Designing an antibody Fv against an Lrp/AsnC ligand binding domain

The target is an Lrp/AsnC ligand binding domain-containing protein from Phyllobacteriaceae: MKPVFVQLRCQPGKTYEVADALYKREIASELYSTSGDYDLLLKVYIEDGVDVGKFINDNVANIPGIVRSLTTLTFRAF

The starting antibody Fv is: VH: EVQLVQSGAEVKKPGASVKVSCKASGFIITANYIHWVRQRPGQGLEWIGWIRVYVGYPMFDPKFQGKARITVDASISTAYLELSRLRSDDTAVYYCSRRMAAYWGQGTLVTVSS VL: AVVMTQTPLSLPVTLGQPASISCKSSQSDVDSNGNNLFNWFQQRPGQSPKRLIYLVTIRDSGVPDRFSGSGSGTDFTLKISRVEAEDLGVYYCWQLFGDLGTFGQGTKLEIK

Structure prediction before any mutation:
């Protein structure tokens, strides 16, 4: 089982609503507010064999208030 | 593969307590959300409560507040439902499930009779 | 408290024909943009429940495309375009309101 990281930029004033949606959708293993070009850092575990792009589109990208996202796949933990 | 395996059937007397276990395999329990649901004989599903394992506190339907407890032992990947002050109308199959109930355990029959 | 009302409670069908199940909630979730935390479950006789649809419209992996979910606000519908024998059982709607979940009463899909 491998984690996927998603950075999310939110519309001004929408960051907590987006975070609440991620929590209630039960997909957030870890979720942090962040400084810089993105507002949230999401860690999610996606099961082997699941289409990652479809998972993110179905469970994350459709949350109102997200301006853009960056998905980072992982291959190996050290 | 993802599995939720529950403890075996229990027979209890009114006033007793029961602790049902739900062992997770194929996923990281601390990265997940566990729900408990019951089904009384011949009736529909009743939501008991849930826990965000790694961060939050358990939340319960008001009718189970103070009666149910949800705990997790991450070292053995096991969630628990404990029910206290059992009555005959607590006789039911109790299910655990994860992530908006995408996966379900096989259920645990708890029978409460004198 | 929020109440989820399913209709009908019993739905006799002829195999190969469509079926439709309604679920109405007593109040709307605060997420007004169509992101209701609303699911449909199927329970075949003698089995644990199984999720069919989540987030109103999204089919779970392995769920046949003859199942579809729709709705918004307080009104939700599960449709089966052509009922097969394996579809018989009880169907439940469920929604998370705030931090609390609620099931509908169930709809028994049975052969006419």
């Amino acid at each position: 089982m491998k984690p996927v990281f998603v950075q999310l930029r939110c519309q001004p004033g929408k960051t907590y609503e987006v975070a609440d949606a991620l929590y209630k959708r039960e997909i957030a293993s870890e979720l942090y507010s962040t400084s810089g070009d993105y507002d949230l850092l999401l860690k999610v575990y996606i099961e082997d064999g699941v289409d990652v792009g479809k998972f993110i589109n179905d469970n994350v990208a459709n949350i109102p208030g997200i301006v853009r996202s960056l998905t980072t796949l992982t291959f190996r933990a050290f | 593969e993802v599995q939720l395996v529950q403890s075996g059937a229990e027979v209890k007397k009114p006033g007793a307590s029961v602790k049902v276990s739900c062992k997770a395999s194929g996923f990281i329990i601390t990265a997940n959300y566990i729900h408990w649901v019951r089904q009384r004989p011949g009736q529909g599903l009743e939501w008991i409560g849930w826990i965000r394992v790694y961060v939050g506190y358990p939340m319960f339907d008001p009718k189970f507040q103070g009666k149910a407890r949800i705990t997790v032992d991450a070292s053995i990947s096991t969630a628990y439902l404990e029910l206290s002050r059992l009555r005959s109308d607590d006789t039911a199959v109790y299910y655990c499930s994860r992530r908006m109930a995408a996966y379900w355990g096989q259920g645990t029959l708890v029978t409460v009779s004198s | 408290a929020v109440v989820m009302t399913q209709t009908p409670l019993s739905l006799p069908v002829t195999l190969g024909q469509p079926a439709s199940i309604s679920c109405k909630s007593s109040q709307s979730d605060v997420d007004s943009n169509g992101n209701n935390l609303f699911n449909w479950f199927q329970q075949r006789p003698g089995q644990s429940p199984k999720r069919l649809i989540y987030l109103v419209t999204i089919r779970d992996s392995g769920v046949p495309d003859r199942f579809s979910g729709s709705g918004s606000g307080t009104d939700f519908t599960l449709k089966i375009s052509r009922v097969e024998a394996e579809d018989l059982g009880v169907y439940y709607c469920w929604q998370l309101f705030g931090d609390l979940g609620t099931f509908g009463q169930g709809t028994k899909l049975e052969i006419k």

The site centres on target Tyr23, Lys24, Arg25 and Glu26, where a helix runs into a loop. The heavy chain surrounds Glu26 and reaches Tyr45 and Glu47, while the light chain covers Lys24, Arg25, Asp58, Asn59 and Pro64.

Binder residues carry H: for heavy or L: for light, and residues without a prefix are the target's. Numbering is sequential along each chain. All structures and binding effects here are computed, and none has been measured. Each mutant is compared with the parent sequence, the best design so far, and its mutations are carried forward only if it comes out ahead.

1. Problem: What does H:Y54P do in CDR-H2? Solution: It is predicted to be harmless. H:Tyr54 rests against Ser29, whereas proline only grazes Tyr23. Elsewhere, H:Arg52 gains a salt bridge with Asp20 and L:Asn33 meets Ala21, but H:Ala31 leaves Tyr45 and H:Arg98 loses its salt bridge with Glu47. These gains and losses may cancel.

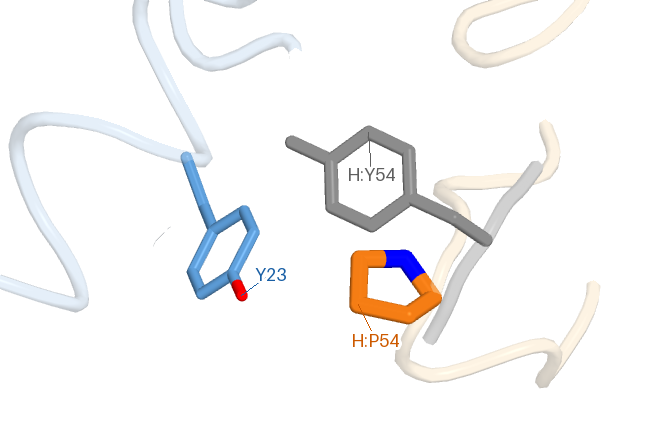
H:Y54P near Tyr23, with the old binder laid onto the new pose, the old side chain gray, the new one orange and the target blue. Each close-up shows one of several predicted models, with close polar atoms joined by dashes; only those that persist from model to model count as bonds in the text.

2. Problem: How does H:R99I + H:M100H fare in CDR-H3? Solution: It comes out far behind in the prediction. In the parent sequence, H:Met100 lies against Arg25 and Glu26 and hydrogen-bonds to Glu26 through its backbone, while H:Arg99 skims Glu26, Tyr45, Glu47 and Phe55. The mutant cannot be placed reliably on the target. Losing either a positive charge near two glutamates or a flexible packing side chain could be responsible.

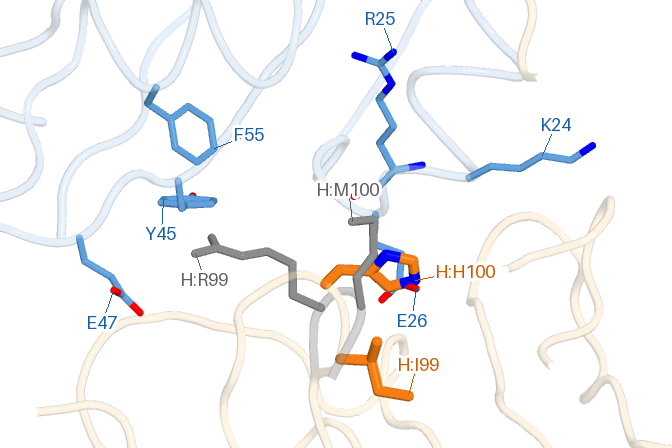
H:R99I + H:M100H laid onto the parent pose, near Arg25, Glu26, Tyr45 and Glu47.

3. Problem: What follows from L:L55Y + L:D99A, in CDR-L2 and CDR-L3? Solution: The pair is predicted to weaken binding greatly. L:Leu55 originally sits against Arg25, and L:Asp99 brushes Lys24. No dependable binding position emerges for the mutant. Tyrosine may crowd Arg25, or alanine may remove an attraction to Lys24, but the effects cannot be separated.

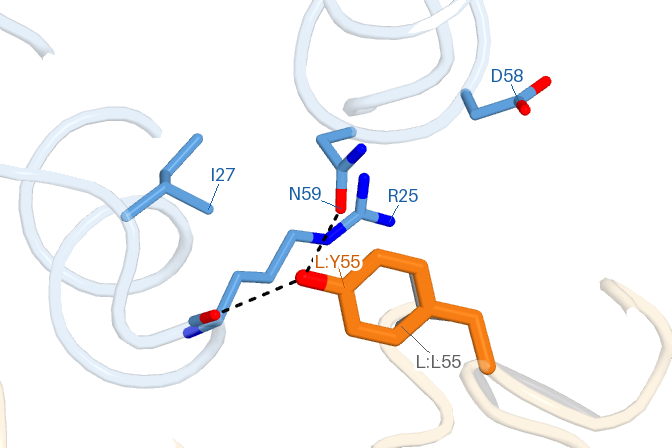
L:L55Y with Arg25, Ile27, Asp58 and Asn59.

4. Problem: What happens with L:L37F in CDR-L1? Solution: It is predicted to diminish binding. Leucine fits against Lys24 and Arg25, and phenylalanine keeps both contacts while adding Ala21. The contacts therefore do not explain the loss, though a rigid ring may fit this space less comfortably.

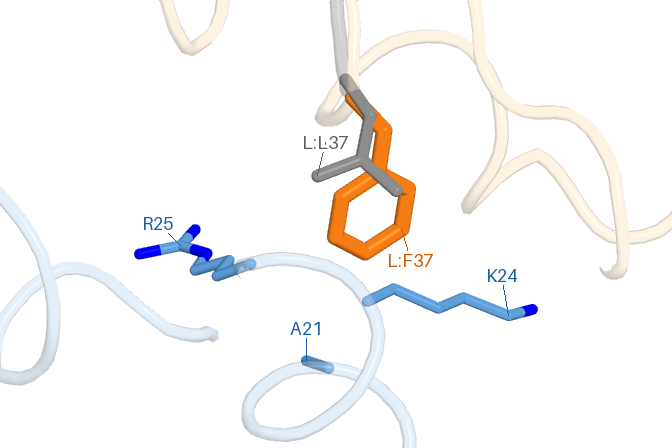
L:L37F with Ala21, Lys24 and Arg25.

5. Problem: Does H:Y103M in CDR-H3 make a difference? Solution: This mutation is predicted to be harmful. Tyrosine both lies against Glu47 and hydrogen-bonds to it, while methionine hardly reaches it. The likely cost is the loss of a packing ring and of a hydroxyl suited to a carboxylate.

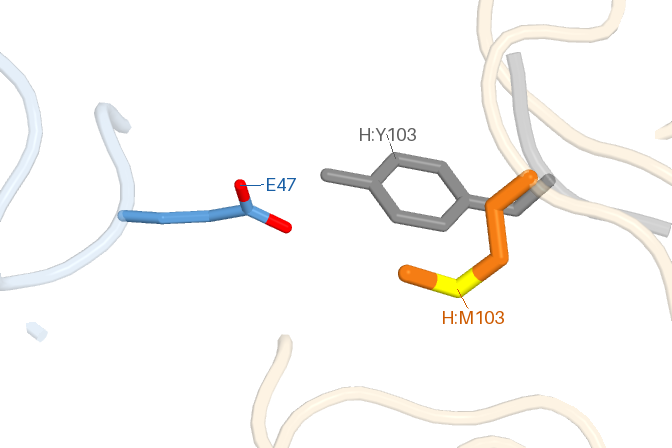
H:Y103M beside Glu47.

6. Problem: Where does H:R52K + H:Y54T, in CDR-H2, leave the design? Solution: It falls behind in the prediction. Lysine keeps arginine's contact with Tyr23, but threonine gives up Ser29 and finds no lasting partner. Since proline is tolerated at H:54, losing tyrosine seems an incomplete explanation. Lysine's smaller charged group or threonine itself may contribute.

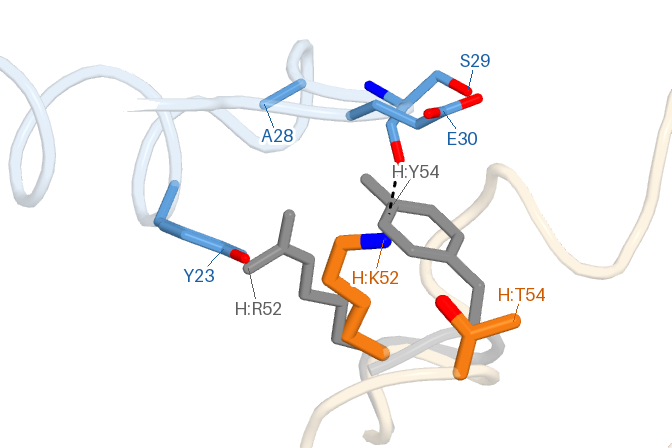
H:R52K + H:Y54T with Tyr23, Ala28, Ser29 and Glu30.

7. Problem: What is the effect of H:Y33K + L:N33A, in CDR-H1 and CDR-L1? Solution: Predicted binding is about unchanged. Lysine still contacts Tyr23 and Glu26, trading tyrosine's hydrogen bond to the Ala28 backbone for a salt bridge with Glu26. Alanine keeps asparagine's contact with Pro64. The binder shifts, however, so H:His35 and H:Trp50 stop packing against Glu26 and H:Ala31 leaves Tyr45, which may offset the new charge pair.

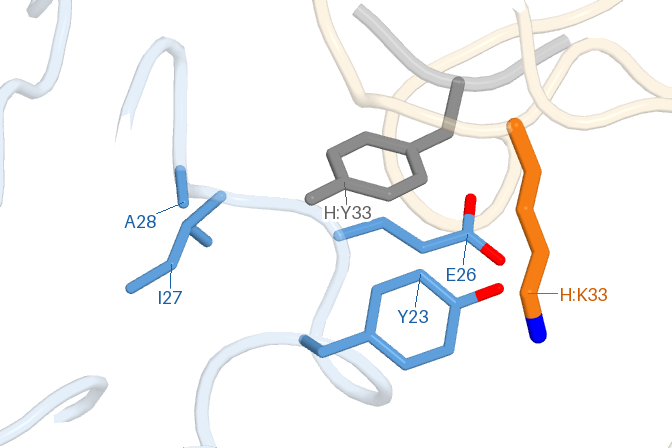
H:Y33K with Tyr23, Glu26, Ile27 and Ala28.

8. Problem: How does L:N33F + L:N35W perform in CDR-L1? Solution: It is predicted to weaken binding. Phenylalanine retains Pro64 and adds Glu17. Tryptophan settles on Pro64, replacing light contacts with Arg25, Asn62, Ile63 and Pro64. Meanwhile H:Ala31 loses Tyr45 and H:Arg98 loses its salt bridge with Glu47. Both losses also occur in mutant 1, so they may matter here because no new salt bridge compensates.

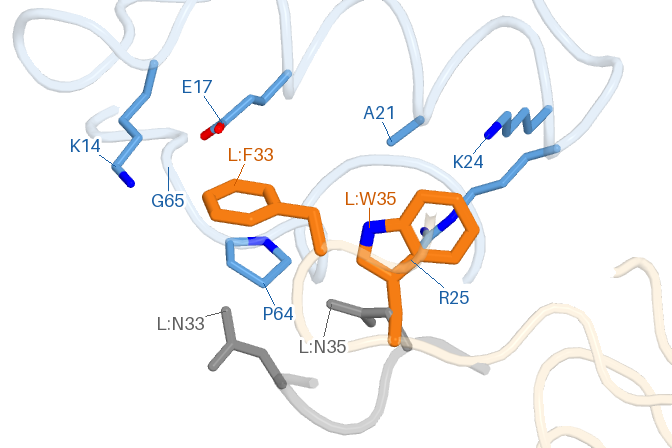
L:N33F + L:N35W near Glu17, Arg25 and Pro64, with the old binder laid onto the new pose.

9. Problem: What comes of L:L55V + L:G98F, in CDR-L2 and CDR-L3? Solution: The combination is predicted to be very harmful. L:Leu55 contacts Arg25 and L:Gly98 just reaches Lys24 in the parent sequence, but the mutant's placement is uncertain. Valine may be too short, or phenylalanine too bulky for a glycine position. Both mutants that replace L:Leu55 fare badly, although neither isolates it.

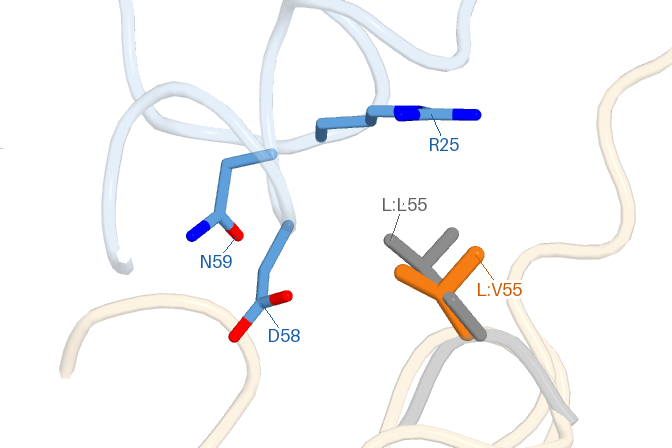
L:L55V with Arg25, Asp58 and Asn59.

10. Problem: What does L:G34Y + L:L96K do, in CDR-L1 and CDR-L3? Solution: It is predicted to strengthen binding and becomes the parent sequence. Where glycine has no stable contact, tyrosine lies against Ala21 and Pro64, and its backbone hydrogen-bonds to Arg25. Leucine only rests on Lys24, whereas lysine hydrogen-bonds to the Lys24 backbone and forms a salt bridge with Glu26. An amino group plausibly suits this helix end, with its carbonyl and carboxylate oxygens. Nearby, L:Asn35 meets Ala21, and L:Asp31 pairs with Lys24 but also approaches the like-charged Asp20. Either mutation, or both, could supply the gain.

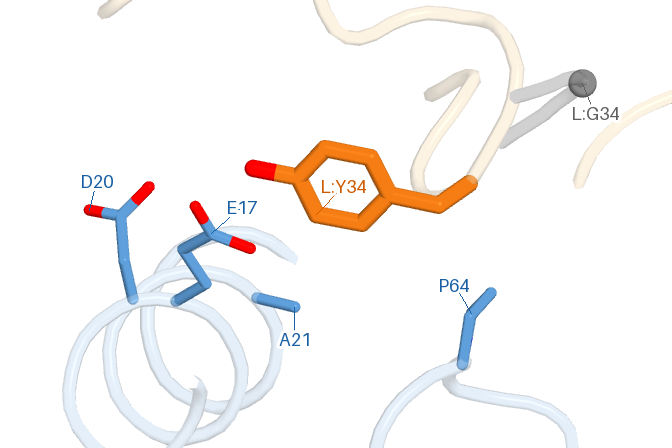
L:G34Y near Glu17, Asp20, Ala21 and Pro64, with the old binder laid onto the new pose.

11. Problem: How does H:Y54R fare in CDR-H2? Solution: It is predicted to boost binding and joins the parent sequence. H:Tyr54 by now has no lasting target contact, and arginine lightly touches Ser29 and Glu30. Attraction to the negative Glu30 is a reasonable guess, although no salt bridge appears.

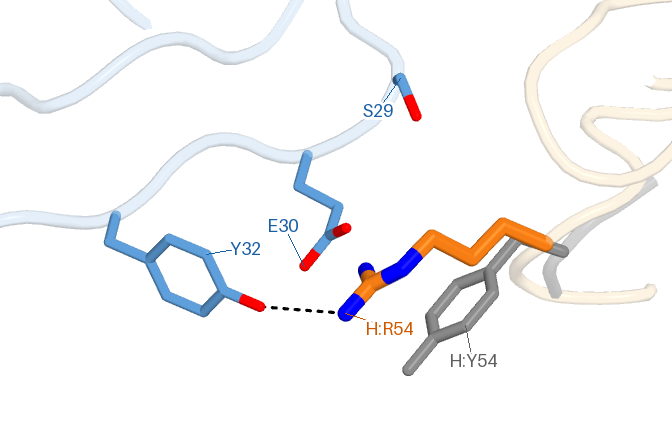
H:Y54R with Ser29, Glu30 and Tyr32.

12. Problem: Does H:Y33F in CDR-H1 make a difference? Solution: It comes out about level in the prediction, so tyrosine stays. Phenylalanine keeps Glu26 and packs against Tyr23 instead of Ala28. The hydrogen bond to the Ala28 backbone disappears, as does that between H:Tyr103 and Glu47. Together with mutant 7, this suggests that the H:Tyr33 hydroxyl is dispensable.

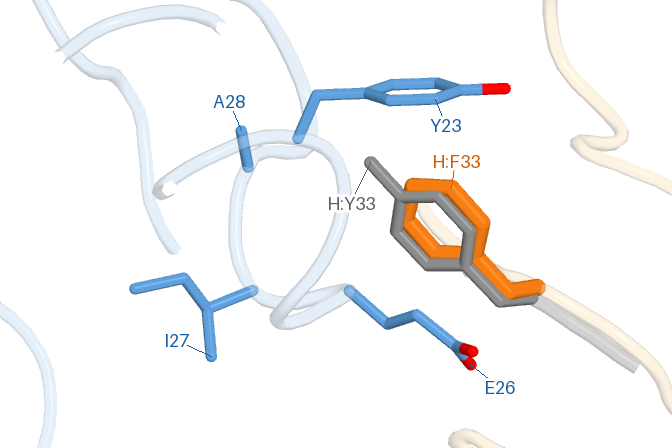
H:Y33F with Tyr23, Glu26, Ile27 and Ala28.

13. Problem: What happens with H:I29F in CDR-H1? Solution: The mutation is predicted to be harmless, but brings no gain and is not kept. Neither side chain engages the target steadily, which probably explains the tolerance. Nearby, H:Ile28 picks up Met1 and H:Tyr33 stops packing against Ala28.

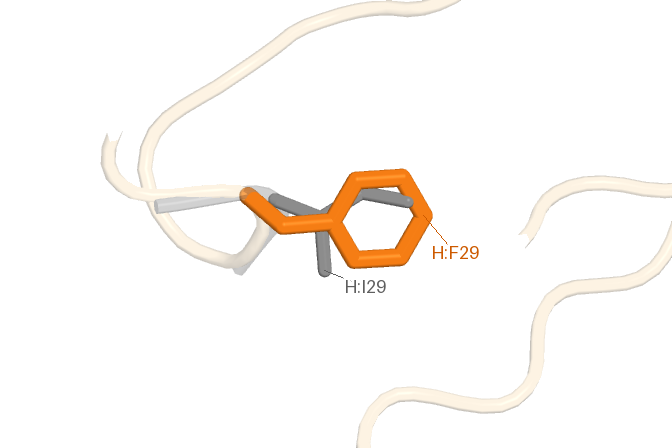
H:I29F, with no target residue close enough to draw.

14. Problem: What follows from H:A31G + L:K96L, in CDR-H1 and CDR-L3? Solution: It is predicted to diminish binding sharply. Alanine sits against Ser29 and Tyr45, while glycine only brushes Ala28 and Ser29. Restoring leucine exchanges the Glu26 salt bridge and Lys24 backbone hydrogen bond for simple packing against Lys24. H:Ile28 also leaves Tyr45 and H:Tyr33 lets go of Ala28, though H:Arg99 gains a backbone hydrogen bond to Glu26. The result fits an important role for L:Lys96, but glycine may share the blame by loosening CDR-H1.

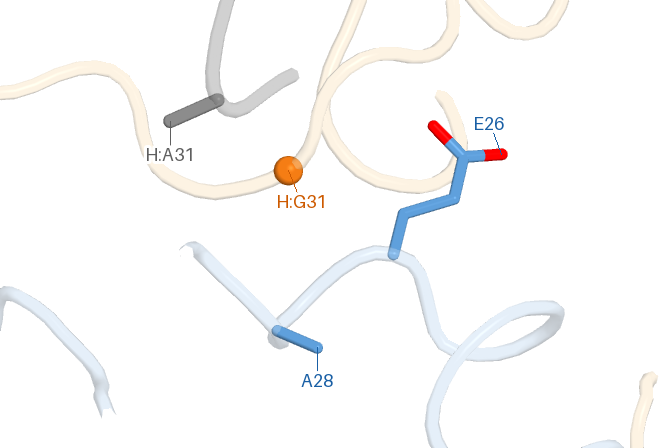
H:A31G near Glu26 and Ala28, with the old binder laid onto the new pose.

15. Problem: What is the effect of H:R99H in CDR-H3? Solution: It comes out behind in the prediction. In this parent sequence, arginine lies along Glu26 and hydrogen-bonds to Asn59, whereas histidine merely grazes Glu26. L:Tyr34 also loses Pro64, and L:Asn35 loses both its Ala21 contact and its hydrogen bond to Arg25. Shorter and mostly uncharged, histidine probably cannot span the same gap.

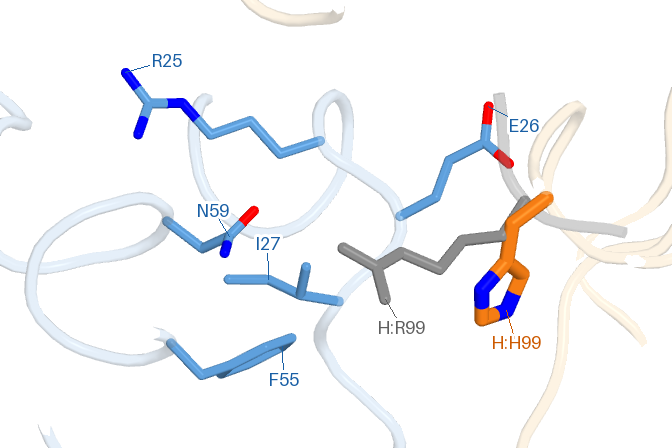
H:R99H with Arg25, Glu26, Ile27, Phe55 and Asn59.

The best design carries H:Y54R + L:G34Y + L:L96K. It comes out far ahead of the start in the prediction, with a confidently modelled interface: VH: EVQLVQSGAEVKKPGASVKVSCKASGFIITANYIHWVRQRPGQGLEWIGWIRVRVGYPMFDPKFQGKARITVDASISTAYLELSRLRSDDTAVYYCSRRMAAYWGQGTLVTVSS VL: AVVMTQTPLSLPVTLGQPASISCKSSQSDVDSNYNNLFNWFQQRPGQSPKRLIYLVTIRDSGVPDRFSGSGSGTDFTLKISRVEAEDLGVYYCWQKFGDLGTFGQGTKLEIK

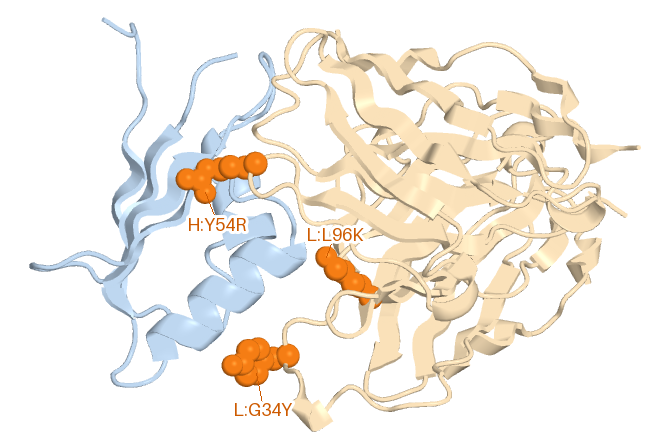
The final complex, with the target pale blue, the binder pale orange and the side chains from H:Y54R + L:G34Y + L:L96K as orange spheres.

The predictions favor a binder that surrounds Glu26 with positive charge, hydrogen bonds and close packing. L:Lys96 supplies the salt bridge, H:His35 and the H:Met100 backbone supply hydrogen bonds, and H:Tyr33, H:Trp50 and H:Arg99 pack around it. They favor the long arginine at H:99, which joins L:Tyr54 in bonding to Asn59, and tyrosine at H:103, which meets Glu47 alongside H:Arg98. At the edges, arginine at H:54 suits the neighbourhood of Glu30, and tyrosine at L:34, introduced together with L:Lys96, covers Pro64. Phenylalanine is tolerated at H:29 and H:33.

They also favor keeping leucine at L:37 against Lys24 and Arg25, rather than phenylalanine. Less certainly, since the evidence comes from paired mutations, they argue against replacing L:Leu55 or H:Met100, trimming H:Ala31 to glycine, or putting large aromatic side chains at L:33, L:35 and L:98.